Client: The target is an IrrE N-terminal-like domain-containing protein from Lachnospiraceae, possibly just one domain of it: MADSGKVFERLVHLATSKGIIVRFAPLQAYDARLKGNRIAIRQGLPTIEDINYNLAHELAHLYLHYDKGDTVNSKFNEQYEEQADRAAKMLLEVIA

My starting minibinder is: DEFDKLFKEIQEDFHKIIEKVKAGDEKEVKKLLKDLKKKMKELLKIATGMQKEFLEFLFKNMLGVIKSYIMQYFSKSFSSKEFQ

Here is the predicted structure of the unmutated complex.
């Protein structure tokens, strides 16, 4: 089945519709990272499902937390991470 | 925070609706779906900018998924086609 590949395409389209560049990079500390207008996904993630989850997670931060001030919220990120995780799971459930 | 509370409730209601569809409980599905749509409207009133765009996309797709499950589980009888 090509479901996960189609999900990836849809997630990338969602990012590019807001001018966000999606790239694969040799990240060391993170599986994915949103910074400025870029989402980096760690090279070598074991499955496309892992790629999709990490991309969806960063998209959730983009859409839900953009107005929260990136630097101000870093110390309280546990609540934002939990919200982003829930949103990512929901997005993956409905976008497929 | 009111945003997160409503968002959690919407996500919980979505999953509960799917469970009730699979269980064949049409009456509970109708009740929960009405409540879900009300909460979706409430959250969209307080959402702004990119949050609102995301929620509009997400809610449209959530309702599409629910409709698909309803058609799958309740369409085993010709009565569902009679209401189109």
């Amino acid at each position: 089945m090509a479901d996960s590949g189609k999900v990836f395409e849809r997630l990338v389209h969602l990012a590019t519709s807001k001018g966000i560049i999606v790239r694969f990079a040799p990240l060391q500390a993170y599986d994915a990272r949103l910074k400025g207008n870029r989402i980096a996904i760690r090279q070598g993630l074991p499955t496309i499902e892992d790629i999709n989850y990490n991309l969806a997670h960063e998209l959730a931060h983009l859409y839900l937390h953009y107005d929260k001030g990136d630097t101000v919220n870093s110390k309280f990120n546990e609540q934002y991470e939990e919200q982003a995780d829930r949103a990512a799971k929901m997005l993956l459930e409905v976008i497929a | 925070d009111e945003f997160d509370k409503l968002f959690k409730e919407i996500q919980e209601d979505f999953h509960k609706i799917i469970e009730k569809v699979k269980a064949g409980d049409e009456k509970e599905v109708k009740k929960l779906l009405k409540d879900l749509k009300k909460k979706m409207k409430e959250l969209l009133k307080i959402a702004t900018g990119m949050q609102k765009e995301f929620l509009e996309f997400l809610f449209k797709n959530m309702l599409g998924v629910i409709k698909s499950y309803i058609m799958q589980y309740f369409s085993k009888s010709f009565s569902s086609k009679e209401f189109q």

Where does it sit?

Consultant: Its first and third helices lie against a mostly helical site. The target offers a hydrophobic surface, including Y63, L64, A87, M90, L91 and V94, bordered by charged K18, R86 and E93. All structures and binding outcomes here come from scoring modelled interfaces, not from measurement.

Client: Suppose the binder takes D4T and Q11E. Would that be an upgrade?

Consultant: No, a predicted wash, so the start remains the incumbent, the design to beat. In the first helix, E11 replaces hydrogen bonds to target R86 with a salt bridge, while T4 loses aspartate's bridge to that arginine. The two may cancel.

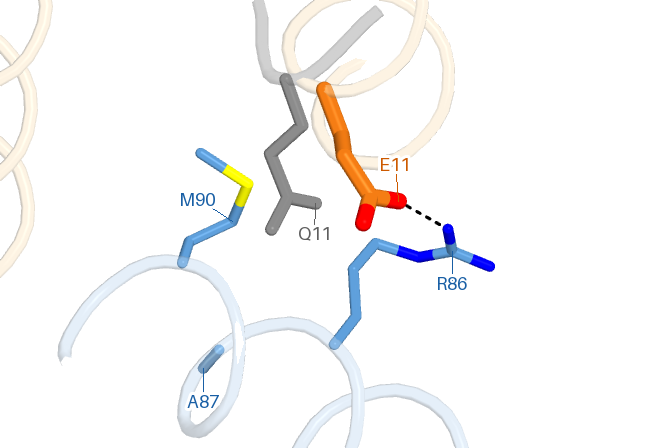
Q11E beside target R86, A87 and M90, with the old side chain gray, the new one orange and target residues blue. Dashes in these pictures mark polar contacts in a single prediction; the text goes by what most predictions agree on, which may be fewer bonds.

Client: Does A47N make it a weaker binder?

Consultant: Stronger, in the prediction, and this candidate becomes the incumbent. Neither residue at this loop position touches the target steadily. Binder D4 gains a hydrogen bond to target Q79 and loses its R86 bridge, so the effect may be indirect, but the contacts leave it unexplained.

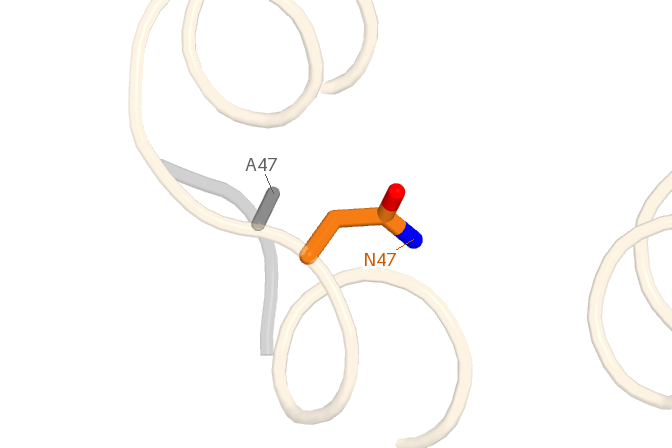
A47N, with no target residue near enough to draw.

Client: Does F54M make it bind better?

Consultant: No, predicted binding is far worse. The third-helix ring rests against target Y63, L64 and A87. Methionine keeps the first two and reaches A60 instead of A87. A flexible chain probably fills this space less well than a broad ring.

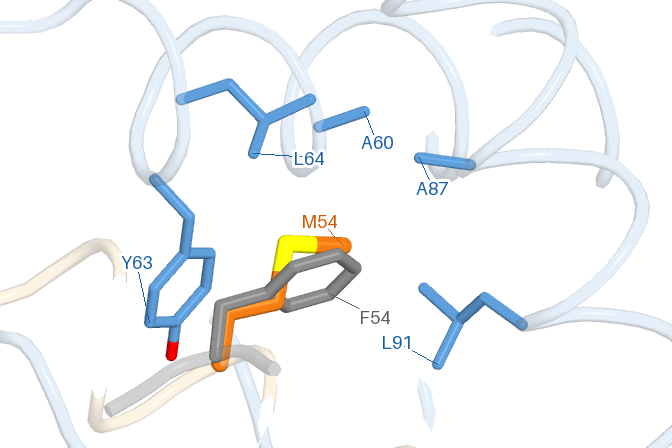
F54M among target A60, Y63, L64, A87 and L91.

Client: Consider F7P with L58F. Do they raise, lower or preserve binding?

Consultant: They lower it sharply in the model, which finds no reliable placement for the binder. Originally, binder F7 covers target R86, A87 and M90, and L58 meets M90 and L91. Proline may disrupt the first helix and phenylalanine may crowd the third, but this pair cannot separate the two.

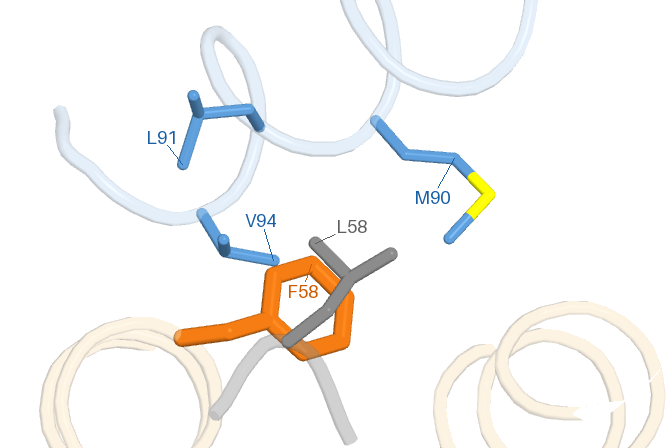
L58F near target M90, L91 and V94.

Client: Characterise the outcome of D4N with L58K.

Consultant: Severely impaired predicted binding, again without a dependable pose. Binder D4 hydrogen-bonds to target Q79 and Q83, which asparagine could in principle also do. Lysine brings charge to a hydrophobic contact, making it the likelier culprit, though that is an inference.

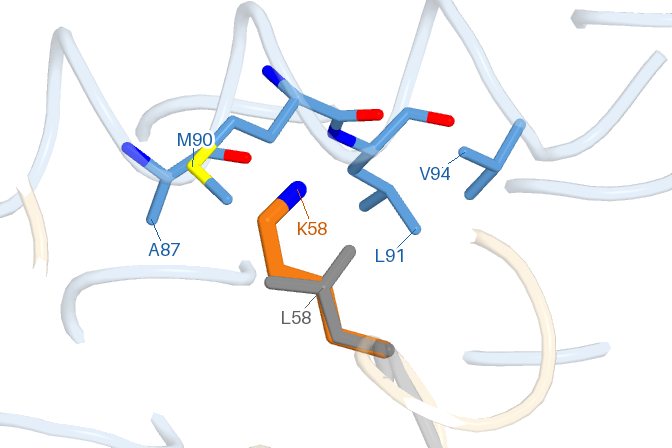
L58K laid onto the earlier design's pose, near target A87, M90, L91 and V94.

Client: Would L58R alone be an upgrade?

Consultant: No, a large predicted downgrade, with no trustworthy arrangement of the complex. Leucine's contact with target M90 and L91 is nonpolar, and burying a long, charged arginine there would probably cost its hydration with little in return.

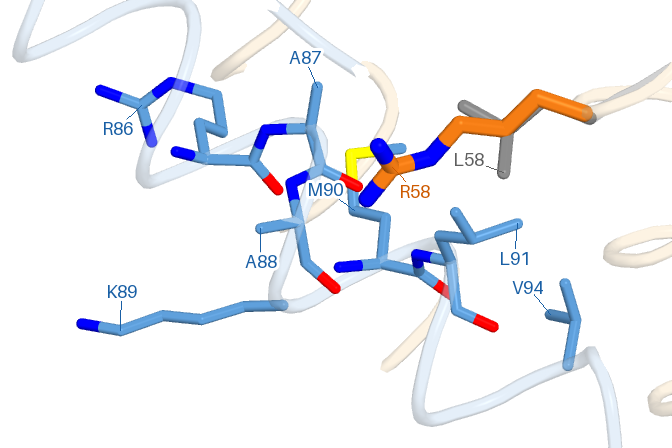
L58R laid onto the earlier design's pose, near target R86, A87, M90, L91 and V94.

Client: And does L58F by itself weaken binding?

Consultant: Yes, it is predicted to be much weaker. The ring keeps target M90 and L91 and adds V94, but binder D4 loses its hydrogen bonds to Q79 and Q83. The extra bulk may shift the binder, suggesting that this position needs the right size as well as hydrophobicity.

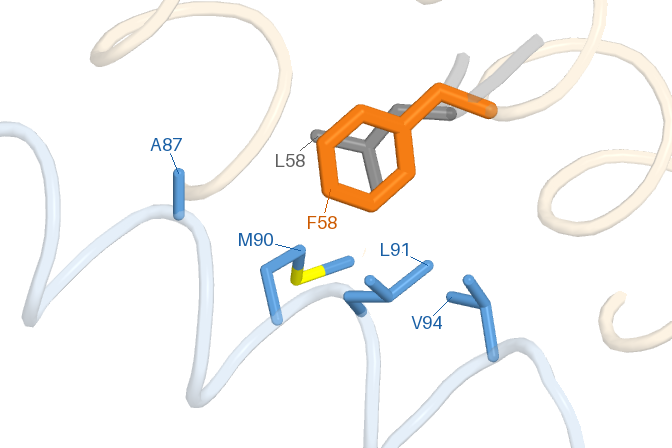
L58F against target A87, M90, L91 and V94.

Client: Does Q11E on its own improve binding?

Consultant: No, predicted binding stays about the same, and the incumbent stands. A hydrogen bond to target R86 becomes a salt bridge, and contact with M90 persists. Water may compete for the charges enough to offset their attraction.

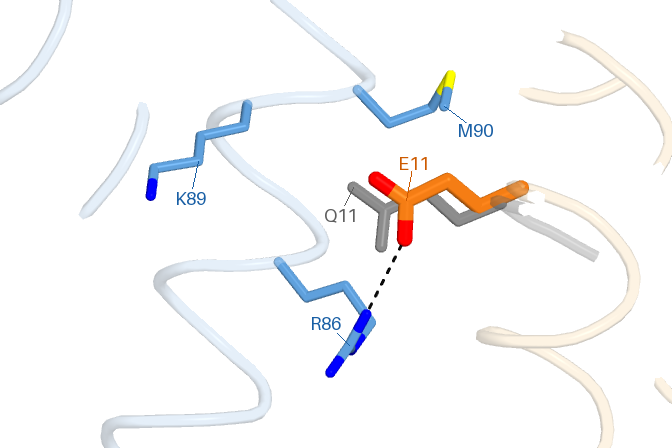
Q11E near target R86, K89 and M90.

Client: Does E53K raise, lower or preserve binding?

Consultant: It lowers it, by prediction. This third-helix glutamate forms a salt bridge with target K18, whereas lysine has the same charge as K18 and finds no steady partner. Binder Q51 also loses its backbone hydrogen bond with target Y63.

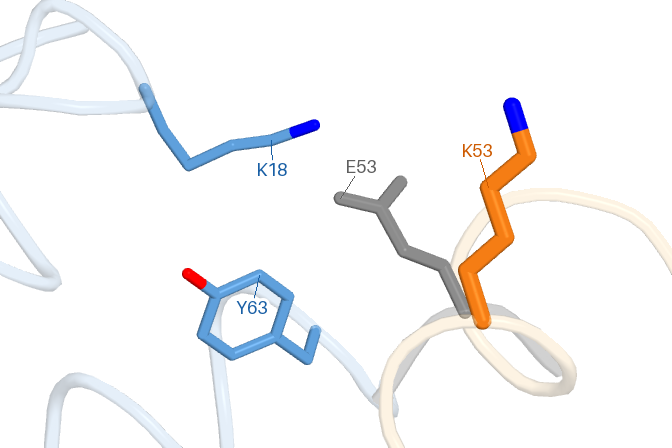
E53K near target K18 and Y63.

Client: Characterise Q11E combined with F57Y.

Consultant: Improved predicted binding, and both substitutions join A47N in the incumbent. E11 again bridges to target R86. In the third helix, F57 touches only target L14, while Y57 also reaches L91 and I95 and hydrogen-bonds to R10. Since Q11E alone makes little difference, tyrosine probably supplies the gain, its hydroxyl suiting the polar rim of a hydrophobic patch.

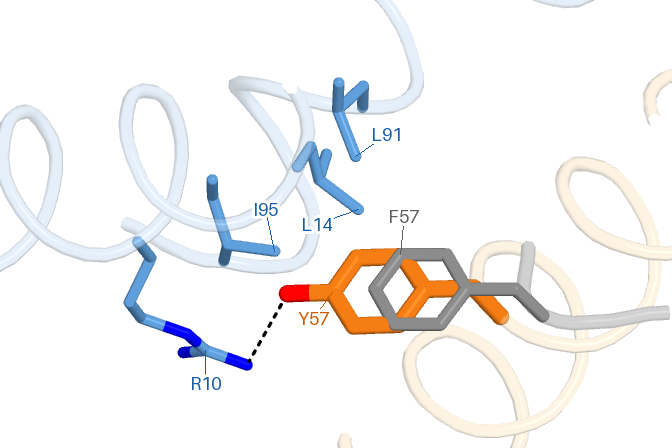
F57Y among target R10, L14, L91 and I95.

Client: Suppose we add F7L and L58A. An upgrade?

Consultant: No, a predicted downgrade. Binder L7 keeps target R86 but trades A87 for M90. A58 gives up leucine's packing against M90 and L91, only grazing M90 and V94, and the bridge from binder E11 to R86 disappears. A cavity at 58 is plausible, though either substitution could contribute.

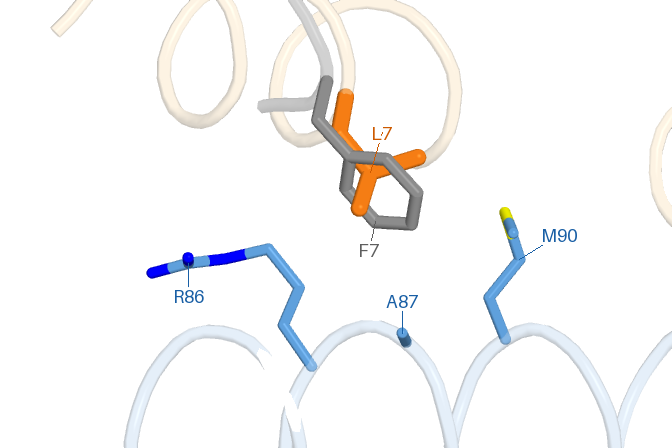
F7L beside target R86, A87 and M90.

Client: Would H15Q with Y57F give a weaker binder?

Consultant: Yes, weaker as modelled. In the first helix, Q15 keeps histidine's hydrogen bond to target E93 but not its packing. F57 retains L14 while losing R10, L91 and I95. That fits a useful role for tyrosine, without clearing H15Q.

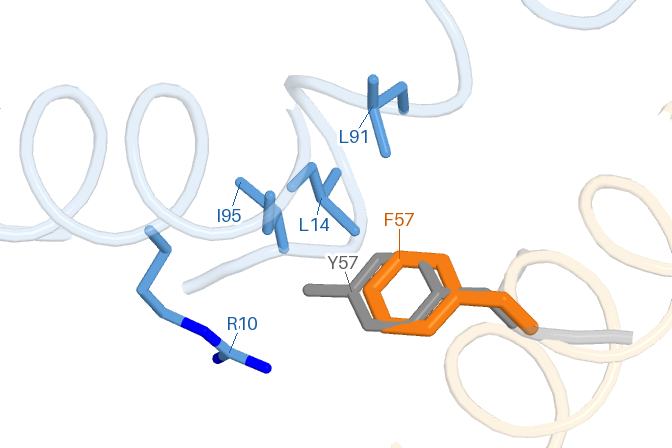
Y57F near target R10, L14, L91 and I95.

Client: Do D1S and Y69K make it bind better?

Consultant: No, computed binding is about level, so neither is kept. At the binder's tip, serine loses aspartate's hydrogen bond to target Q79 and only brushes Q79 and Q83. Position 69, in the third helix, has no lasting target contact with either side chain.

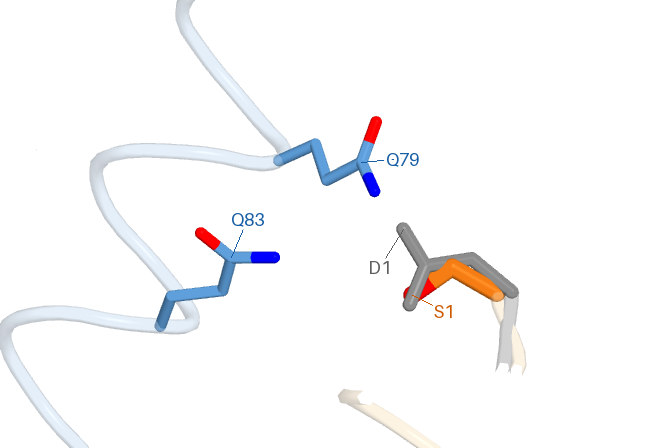
D1S near target Q79 and Q83.

Client: Consider Y57I. What does it do to binding?

Consultant: It lowers predicted binding. Isoleucine still meets target L14 but cannot hydrogen-bond to R10, and it misses L91 and I95. Binder N61 also loses I95. Like phenylalanine, it suggests that hydrophobicity alone does not replace tyrosine.

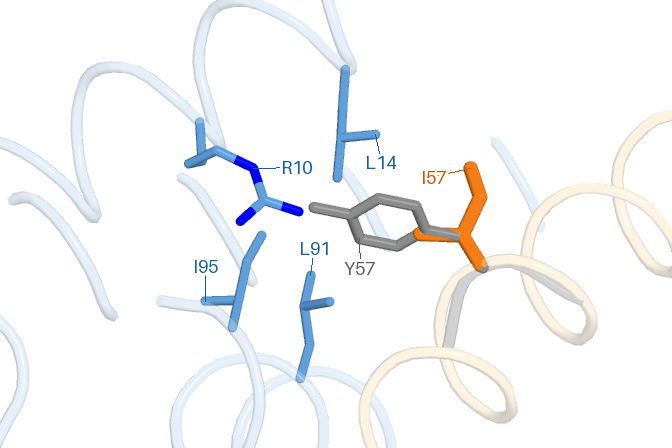
Y57I near target R10, L14, L91 and I95.

Client: Characterise M50I together with F54I.

Consultant: Heavily impaired binding is predicted, with no credible docking. In the incumbent's third helix, M50 lies against target K18, L62, Y63 and Y66, and F54 against Y63, L64, A87 and L91. Shorter, branched isoleucines may fail to span these surfaces, but their individual effects are unresolved.

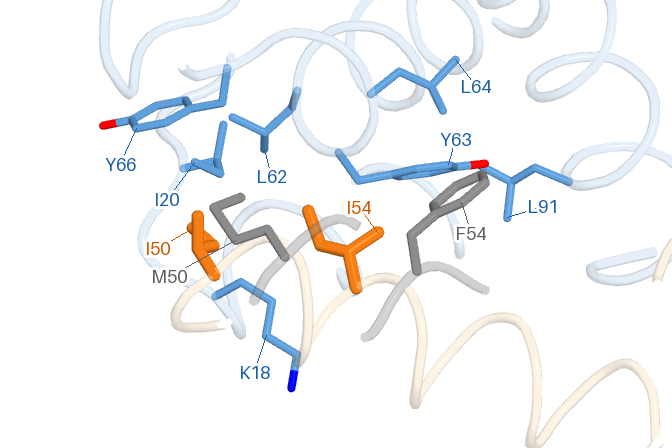
F54I and M50I near target K18, L62, Y63, L64, Y66 and L91.

Client: Would F14Y with E56R be an upgrade?

Consultant: More of a wash in the predictions, so the incumbent stays. In the first helix, tyrosine covers target M90 and V94 just as phenylalanine does, and its hydroxyl gains no partner. Third-helix position 56 makes no steady target contact with either charge.

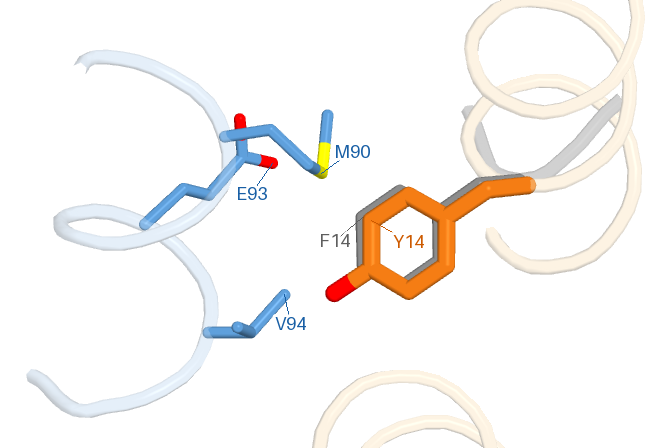
F14Y beside target M90, E93 and V94.

Client: Does F7M weaken it?

Consultant: Not weaker, just equivalent by prediction, and it is not adopted. Methionine keeps target A87 and exchanges R86 for M90, while binder F14 loses M90. Position 7 seems to accept a flexible hydrophobic chain more readily than 54 does.

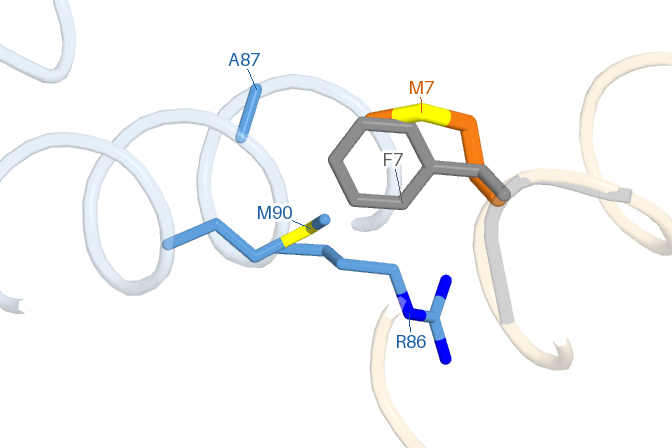
F7M beside target R86, A87 and M90.

Client: Do D1S and Y73K improve binding?

Consultant: No, predicted binding hardly moves, leaving the incumbent in place. Serine again gives up the hydrogen bond to target Q79, which appears dispensable. Neither tyrosine nor lysine at third-helix position 73 engages the target consistently.

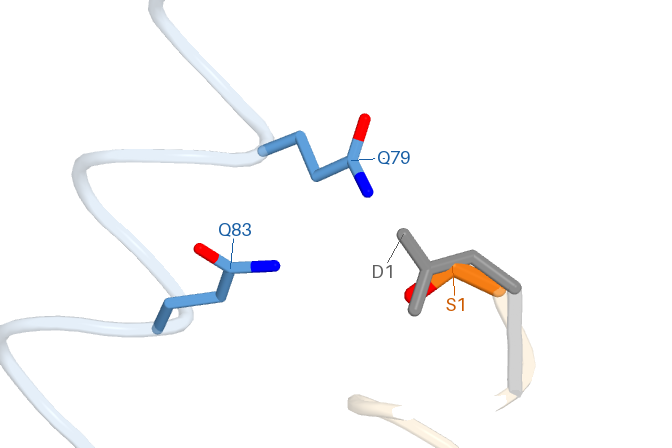
D1S beside target Q79 and Q83.

Client: Do D1N and F3W raise, lower or preserve binding?

Consultant: They preserve it in the model, and the incumbent is unchanged. Binder N1 only skims target Q79 instead of hydrogen-bonding. In the first helix, W3 meets target L64 and Q83 as phenylalanine does, so the larger ring appears to fit without adding anything.

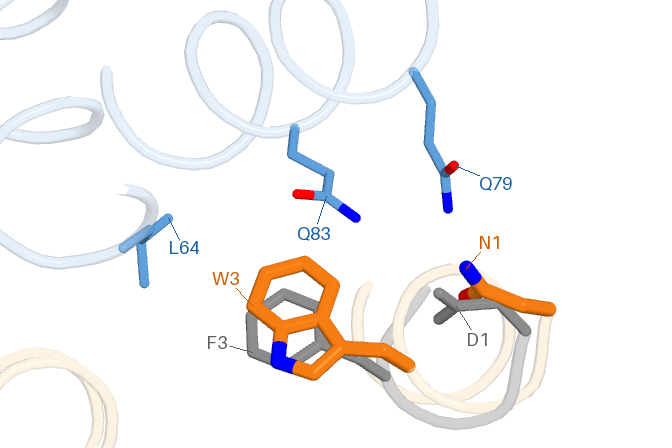
F3W and D1N near target L64, Q79 and Q83.

Client: Which design comes out best?

Consultant: The one carrying Q11E, A47N and F57Y, predicted to bind far better than the start, with a confidently modelled interface: DEFDKLFKEIEEDFHKIIEKVKAGDEKEVKKLLKDLKKKMKELLKINTGMQKEFLEYLFKNMLGVIKSYIMQYFSKSFSSKEFQ

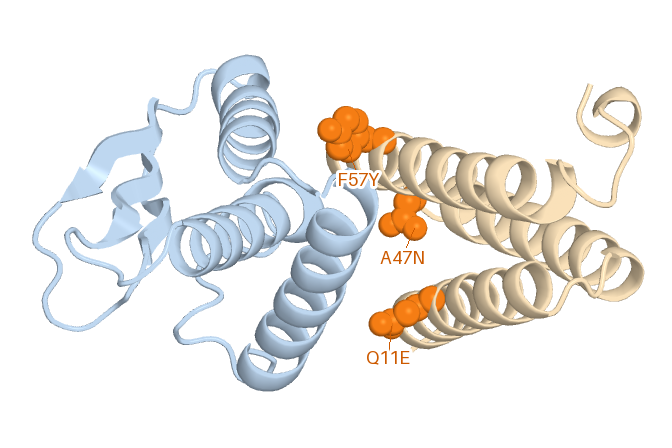
The final complex, with the target pale blue, the binder pale orange and side chains that differ from the start as orange spheres.

Client: So what does this target want from a binder?

Consultant: The predictions favor a closely fitted hydrophobic core on the binder's third helix: phenylalanine at 54 against target Y63 and L64, and leucine at 58 against M90 and L91. M50 is worth keeping beside them, though it is never varied alone.

Around that core, they favor tyrosine at binder 57 to reach target R10, L91 and I95, and glutamate at 53 facing K18. Asparagine at 47 helps for reasons that remain unclear. The first helix is more forgiving, accepting phenylalanine or methionine at 7, glutamine or glutamate at 11, and alternative aromatic rings at 3 and 14.

The predictions argue against charge or extra bulk at binder 58, losing the ring at 54, a purely hydrophobic residue at 57, and a positive charge opposite target K18.